Mutating a minibinder against SpoIIAA

The target is the Bacillaceae anti-sigma B factor antagonist, or stage II sporulation protein AA (anti-sigma F factor antagonist).

Target sequence: MLEFEKIKTQRLLFVKCKGDLDIECEEIVHEELIPAMIHEKNVRVDFSNVHFVDSSGMGLLISLVKTLKDKDINITIQNINDDILEVFDLLQIPQIIGSDVLLLES

Starting binder sequence: MSDEEVLELAREFAENFDAAKEELRRDPEFREAFAFAVPLIVQLKRRGRELSEEWILRQVRRLRREMEEFGISIEELRRLLERIRRR

A model of the two together, with the target as the first chain:
Amino acid sequence: MLEFEKIKTQRLLFVKCKGDLDIECEEIVHEELIPAMIHEKNVRVDFSNVHFVDSSGMGLLISLVKTLKDKDINITIQNINDDILEVFDLLQIPQIIGSDVLLLES
Amino acid sequence: MSDEEVLELAREFAENFDAAKEELRRDPEFREAFAFAVPLIVQLKRRGRELSEEWILRQVRRLRREMEEFGISIEELRRLLERIRRR
């Protein structure tokens, strides 16, 4: 199950995620994450402890990003591991959400 | 279809991963049909024996349920596998 921690500064909401992003996250994304993010200008999501994203989880991520972008909220996701990045590339996730959303690090 | 059949097919796709990746890039219809399986296949290919059997079985069970919900048959996945193998 996905868990998260929110850390807010004056200019940024930082959200650290832990666990798997899958269909079990639907309630968390819609009832906790989006409501926490919707009133911010800048949101940074950290995937350093996210180890698996399935097809349902990718759908939730796309929906979250699209919702925030529709309200002109800047969202970026950092520390995505190589396994997840390969899934994202194969399924063209950067083309769907915008490549500017993904902060790629070596 | 059974959990064991789904797992066997996922492992076969992982064994033919380079061809599967090329087909995912080339064919939007294949990509849409296969999208729900890609995360498990990538894990099987990249992590292999590092994955616990309990975790694998849980993902296979979810995948089987998604296939049933969206009407994707085991025969459809076998046809896709044979297309990849001919490469």

All structures and binding effects here are predicted by computation, not measured in a laboratory.

1. Problem: What happens when the starting binder takes phenylalanine in place of Arg31, valine in place of Pro39, asparagine in place of Arg47 and glutamine in place of Arg62? Solution: Predicted binding is sharply reduced, and no reliable complex emerges. Pro39 originally nestles against the target's Phe52, Val53, Asp54 and Val87, while Arg47 and Arg62 pair with target acids. Disturbed packing and lost charges could both contribute.

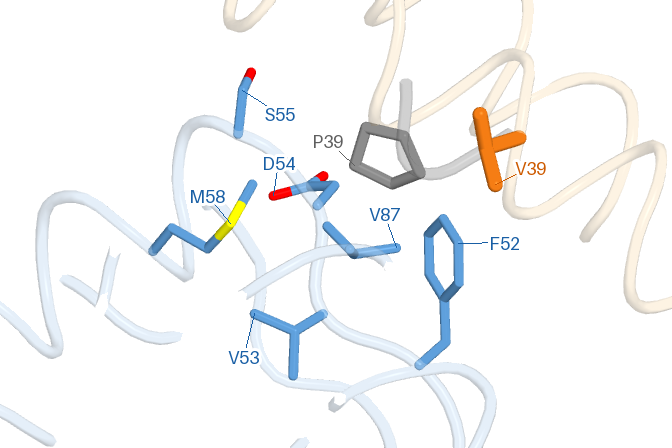
Valine (orange) in place of Pro39 (gray), overlaid on the earlier pose near target Phe52, Val53, Asp54 and Val87 (blue). The close-ups each come from a single predicted structure, whose polar contacts are dashed; a bond that most other predictions lack is treated as absent in the text.

2. Problem: How does the binder fare with valine in place of Leu24, tyrosine in place of Leu40, phenylalanine in place of Gln43 and aspartate in place of Arg62? Solution: Predicted binding is greatly reduced, leaving the pose uncertain. Phenylalanine cannot reproduce Gln43's hydrogen bond to the target's Asp83, and aspartate may repel the target's Asp22 and Glu24, which Arg62 attracts.

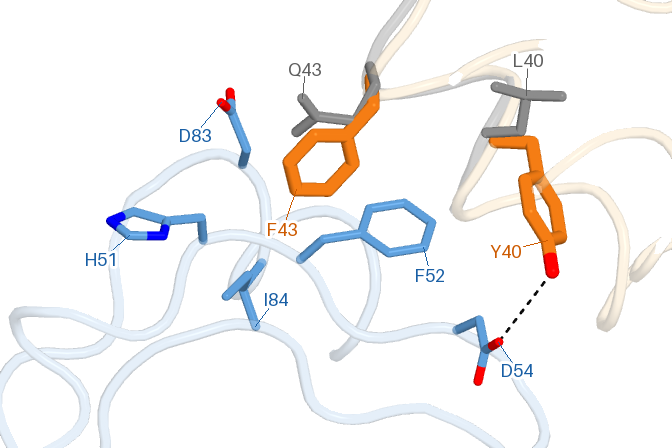
Phe43 and Tyr40 near target Phe52 and Asp83.

3. Problem: What follows from isoleucine in place of Leu24, lysine in place of Arg46, leucine in place of Arg47 and histidine in place of Arg62? Solution: Predicted binding is again much reduced, with no dependable pose. Arg46 forms salt bridges with the target's Asp83 and Glu86, and Arg47 also pairs with Asp83. A lone lysine may serve this acidic patch poorly.

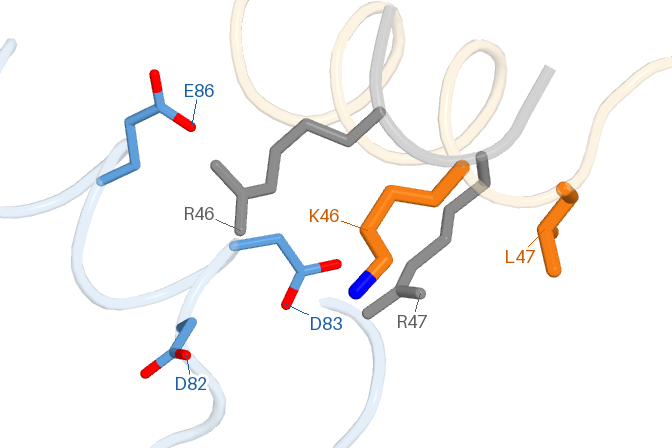
Lys46 and Leu47 near target Asp82, Asp83 and Glu86.

4. Problem: Consider proline in place of Ala35, glycine in place of Pro39, isoleucine in place of Leu40 and lysine in place of Glu66; what results? Solution: A large reduction in predicted binding, without a credible complex. Ala35 rests against the target's Leu91. Proline there could distort the second helix, while glycine removes the ring that supplies Pro39's contacts.

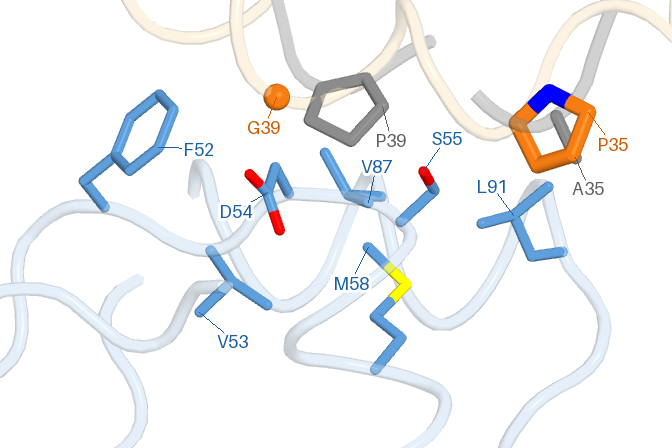
Gly39 and Pro35 near target Phe52, Val87 and Leu91.

5. Problem: What is the effect of tyrosine in place of Pro39, isoleucine in place of Arg46, methionine in place of Gln59 and glutamine in place of Glu66? Solution: Predicted binding is severely reduced, and the binder's placement is unresolved. Tyrosine may be too bulky for proline's niche, and isoleucine cannot form Arg46's salt bridges.

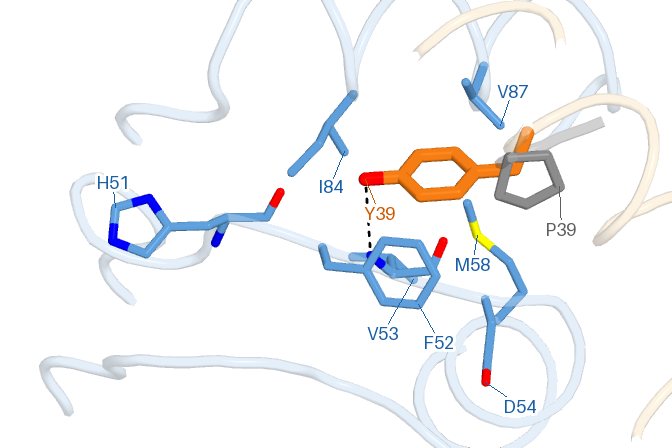
Tyr39 near target Phe52, Val53, Asp54 and Val87.

6. Problem: How does a candidate perform with leucine in place of Lys21, tyrosine in place of Leu40, glutamate in place of Gln59 and glutamine in place of Glu66? Solution: Predicted binding is strongly reduced. Lys21's salt bridge to the target's Glu86 disappears, as does Glu66's hydrogen bond to target Ser56. Tyr40 packs against target Phe52, but Glu59 only grazes it, and binder Phe17 loses target Glu86 and Leu90. These losses apparently outweigh the few new contacts.

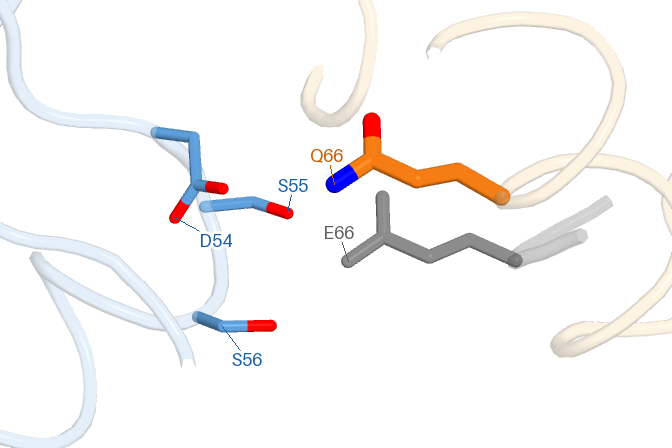
Gln66 near target Asp54, Ser55 and Ser56.

7. Problem: What comes of phenylalanine in place of Arg31 and aspartate in place of Glu69? Solution: Predicted binding is essentially unchanged, so the starting design remains the current lead. Phe31 keeps contact with the target's Leu91 but gives up the hydrogen bond to target Gln92, suggesting that bond is dispensable. Neither acid at position 69 touches the target consistently.

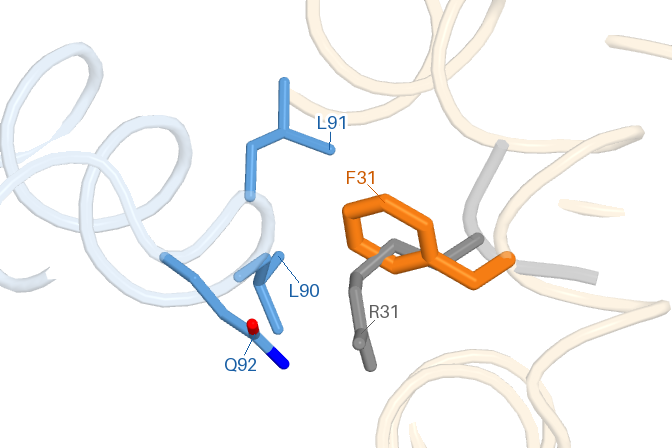
Phe31 near target Leu90, Leu91 and Gln92.

8. Problem: What do tyrosine in place of Leu40 and glutamine in place of Arg47 do together? Solution: Predicted binding is reduced. Tyrosine makes fuller contact with the target's Phe52, but glutamine abandons the salt bridge to target Asp83. The Gln43 hydrogen bond to that acid and the Arg46 bridge to target Glu86 also vanish, so a weakened polar network is a plausible cause.

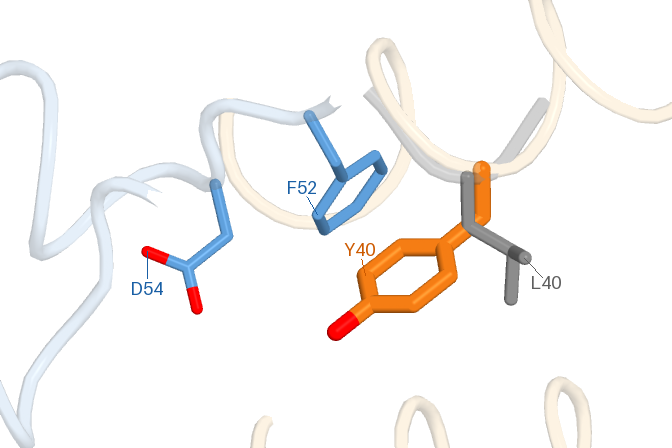
Tyr40 near target Phe52 and Asp54.

9. Problem: What happens with methionine in place of Lys21, leucine in place of Phe36, methionine in place of Leu40 and glutamate in place of Gln43? Solution: Predicted binding is heavily reduced, and no trustworthy pose is found. Methionine cannot pair with the target's Glu86 as Lys21 does, and Glu43 would set a negative charge beside target Asp83, probably turning a hydrogen bond into repulsion.

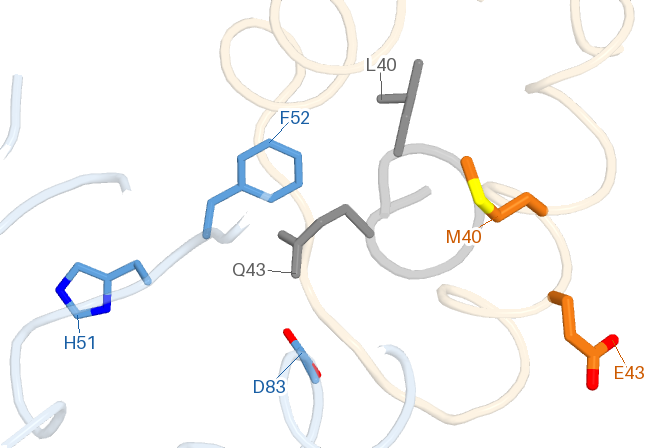
Met40 and Glu43, overlaid on the earlier pose near target Phe52 and Asp83.

10. Problem: How does the binder respond to serine in place of Arg31, phenylalanine in place of both Trp55 and Gln59, and lysine in place of Arg62? Solution: The reduction in predicted binding is large, and the pose is indeterminate. Trp55 and Gln59 both lie against the target's Phe52, and two phenylalanines may fit it less well. Serine may also be too short to reach target Leu91.

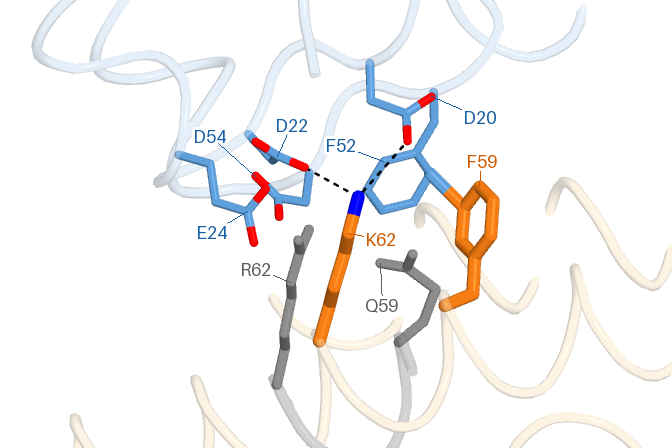
Lys62 and Phe59 near target Asp22, Glu24 and Phe52.

11. Problem: What results from proline in place of Phe36 and histidine in place of Arg47? Solution: Predicted binding is improved, and this candidate becomes the current lead. Histidine exchanges a salt bridge with the target's Asp83 for a hydrogen bond and packing, suggesting that a close polar fit can substitute for charge. Proline, like phenylalanine, only brushes target Ser55, though it could influence the helix's shape. Either mutation may be responsible.

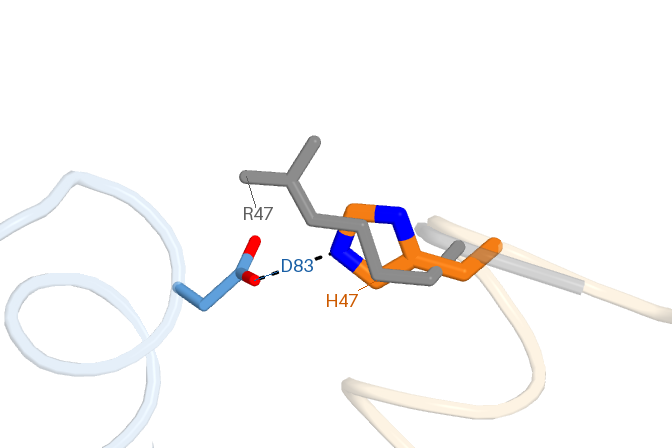
His47 beside target Asp83.

12. Problem: How does the current lead fare with asparagine in place of Phe17 and leucine in place of Arg31? Solution: Predicted binding is sharply reduced. Leu31 preserves packing with the target's Leu91 and Gln92, whereas the small, polar Asn17 loses target Leu90 and scarcely reaches Glu86. Removing the aromatic ring is the likelier explanation.

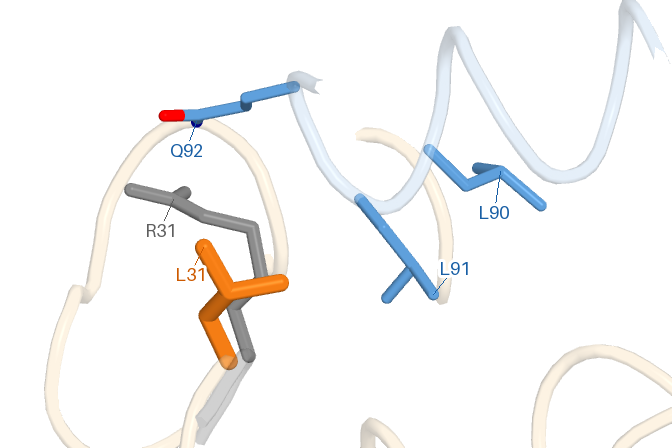
Leu31 near target Leu90, Leu91 and Gln92.

13. Problem: What follows from asparagine in place of Phe17, isoleucine in place of Leu40, tryptophan in place of Val42 and arginine in place of Gln43? Solution: Predicted binding is greatly reduced, with no convincing complex. Besides losing the ring at 17, this candidate replaces a compact valine that starts out against the target's Asp83 and Val87. Tryptophan may crowd that spot, and arginine may not reproduce Gln43's fit between target Phe52 and Asp83.

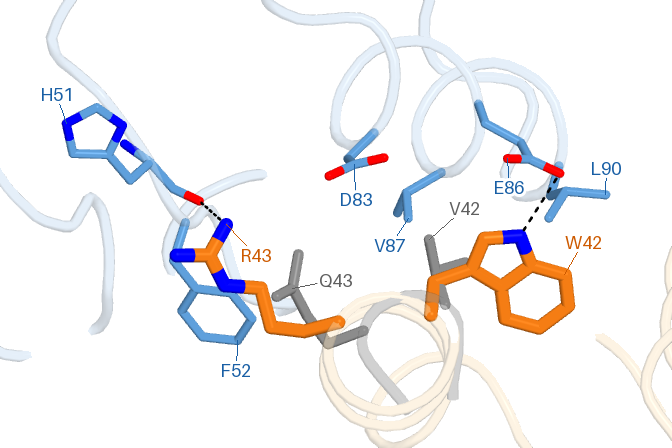
Trp42 and Arg43 near target Phe52, Asp83 and Val87.

14. Problem: What is the effect of phenylalanine in place of Arg31 and methionine in place of Arg62? Solution: Predicted binding is about the same, and the current lead stays. Phe31 again retains the target's Leu91. Met62 trades salt bridges with target Asp22 and Glu24 for packing against Asp22, so those bridges appear expendable.

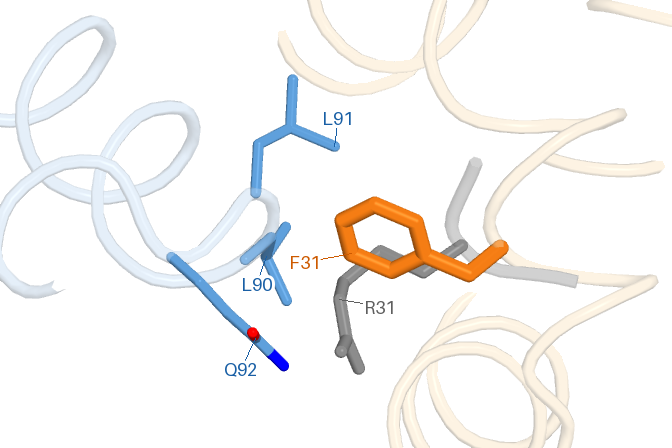
Phe31 beside target Leu90, Leu91 and Gln92.

15. Problem: What happens with leucine in place of Arg31, serine in place of Ala35, lysine in place of Arg46 and leucine in place of Glu66? Solution: Predicted binding is reduced. Leu31 and Ser35 still touch the target's Leu91. Lys46 keeps the bridge to target Asp83 and bonds to Asp82's backbone, but loses Glu86, while Leu66 forfeits a hydrogen bond to target Ser55. The polar losses may explain the decline.

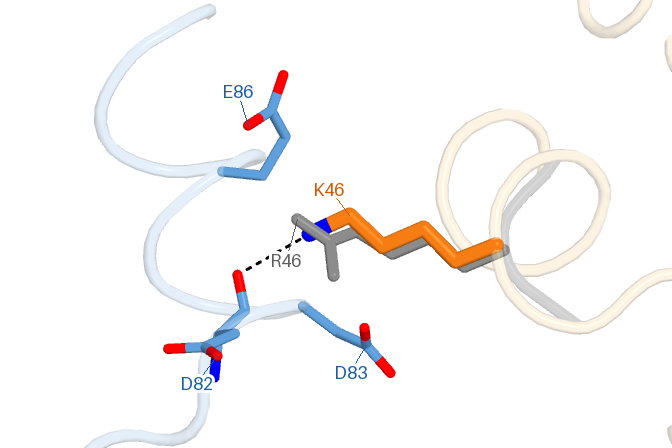
Lys46 near target Asp82, Asp83 and Glu86.

16. Problem: How does a candidate perform with glutamine in place of Asn16, tyrosine in place of Phe17, leucine in place of Ala20 and arginine in place of Gln59? Solution: Predicted binding is improved, making this the current lead. Tyr17 keeps the ring's packing and adds a hydrogen bond to the target's Glu86. Arg59 still lies against target Phe52 and gains a salt bridge to target Asp20. These additions plausibly outweigh the lost bridges from Arg46 to target Glu86 and Arg62 to target Asp22. Gln16 and Leu20 make no lasting target contact, though they could act indirectly.

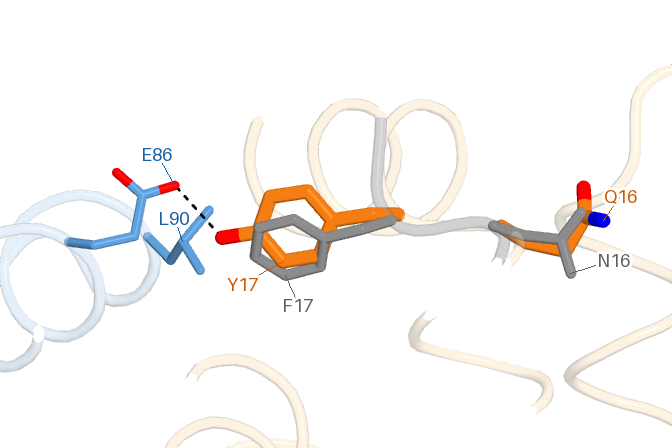
Tyr17 and Gln16 with target Glu86 and Leu90.

17. Problem: What comes of methionine in place of Arg46 and isoleucine in place of His47? Solution: Predicted binding is drastically reduced, and no reliable pose remains. Both original residues bond to the target's Asp83. Two nonpolar replacements probably leave its carboxylate short of partners.

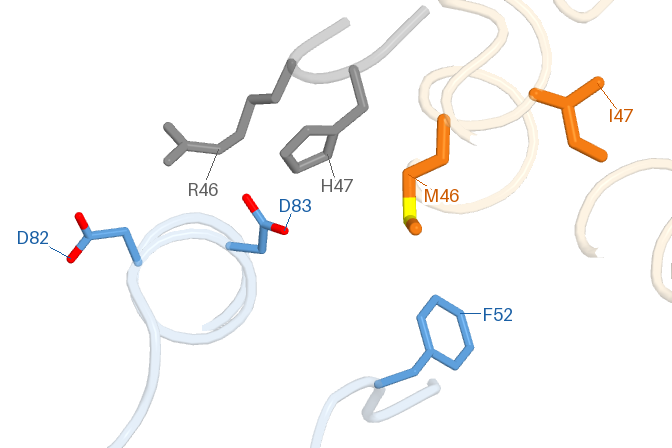
Met46 and Ile47, overlaid on the earlier pose near target Asp82 and Asp83.

18. Problem: What results from tyrosine in place of Phe13, leucine in place of Phe34, glutamine in place of Glu66 and glutamate in place of Phe70? Solution: Predicted binding is improved, and the candidate becomes the current lead. Gln66 hydrogen-bonds to the target's Ser55, where Glu66 only skimmed target Ser56, and a neutral amide may better suit the neighborhood of target Asp54. The other three positions make no persistent target contact, so the contacts cannot explain their share.

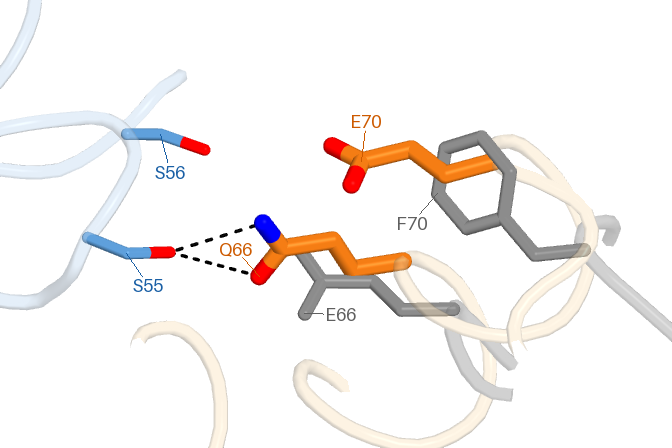
Gln66 and Glu70 with target Ser55 and Ser56.

The best design carries the mutations of candidates 11, 16 and 18, and its predicted binding is greatly improved over the start, with a confidently modelled interface.

Final binder sequence: MSDEEVLELAREYAEQYDALKEELRRDPEFREALAPAVPLIVQLKRHGRELSEEWILRRVRRLRRQMEEEGISIEELRRLLERIRRR

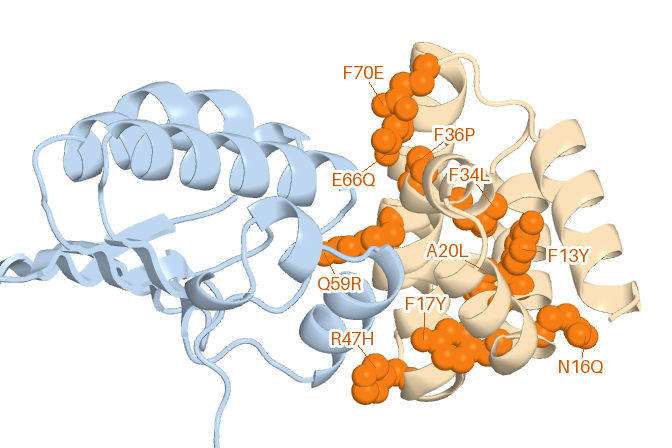
The final complex, with the target pale blue, the binder pale orange and mutated side chains as orange spheres.

For this target, the predictions favor a compact nonpolar center: binder Pro39 against target Phe52 and Val87, with Val42 alongside. Binder Leu24, Ala35 and Val38 cover the target's Leu90 and Leu91, while Trp55 lies against its Phe52.

Around that center, they favor hydrogen-bond donors and positive charges facing the target's acids: Gln43, Arg46 and His47 for Asp83, aromatic Tyr17 and Lys21 for Glu86, and Arg59 for Asp20. Neutral Gln66 suits target Ser55. Binder positions 31 and 62 are more forgiving, accepting phenylalanine and methionine respectively.

The predictions argue against replacing Pro39 or Leu40, adding bulk at 42, putting a small polar residue at 17, or facing the target's Asp83 with acidic or nonpolar side chains. Because every candidate combines mutations, each single-position preference remains an inference.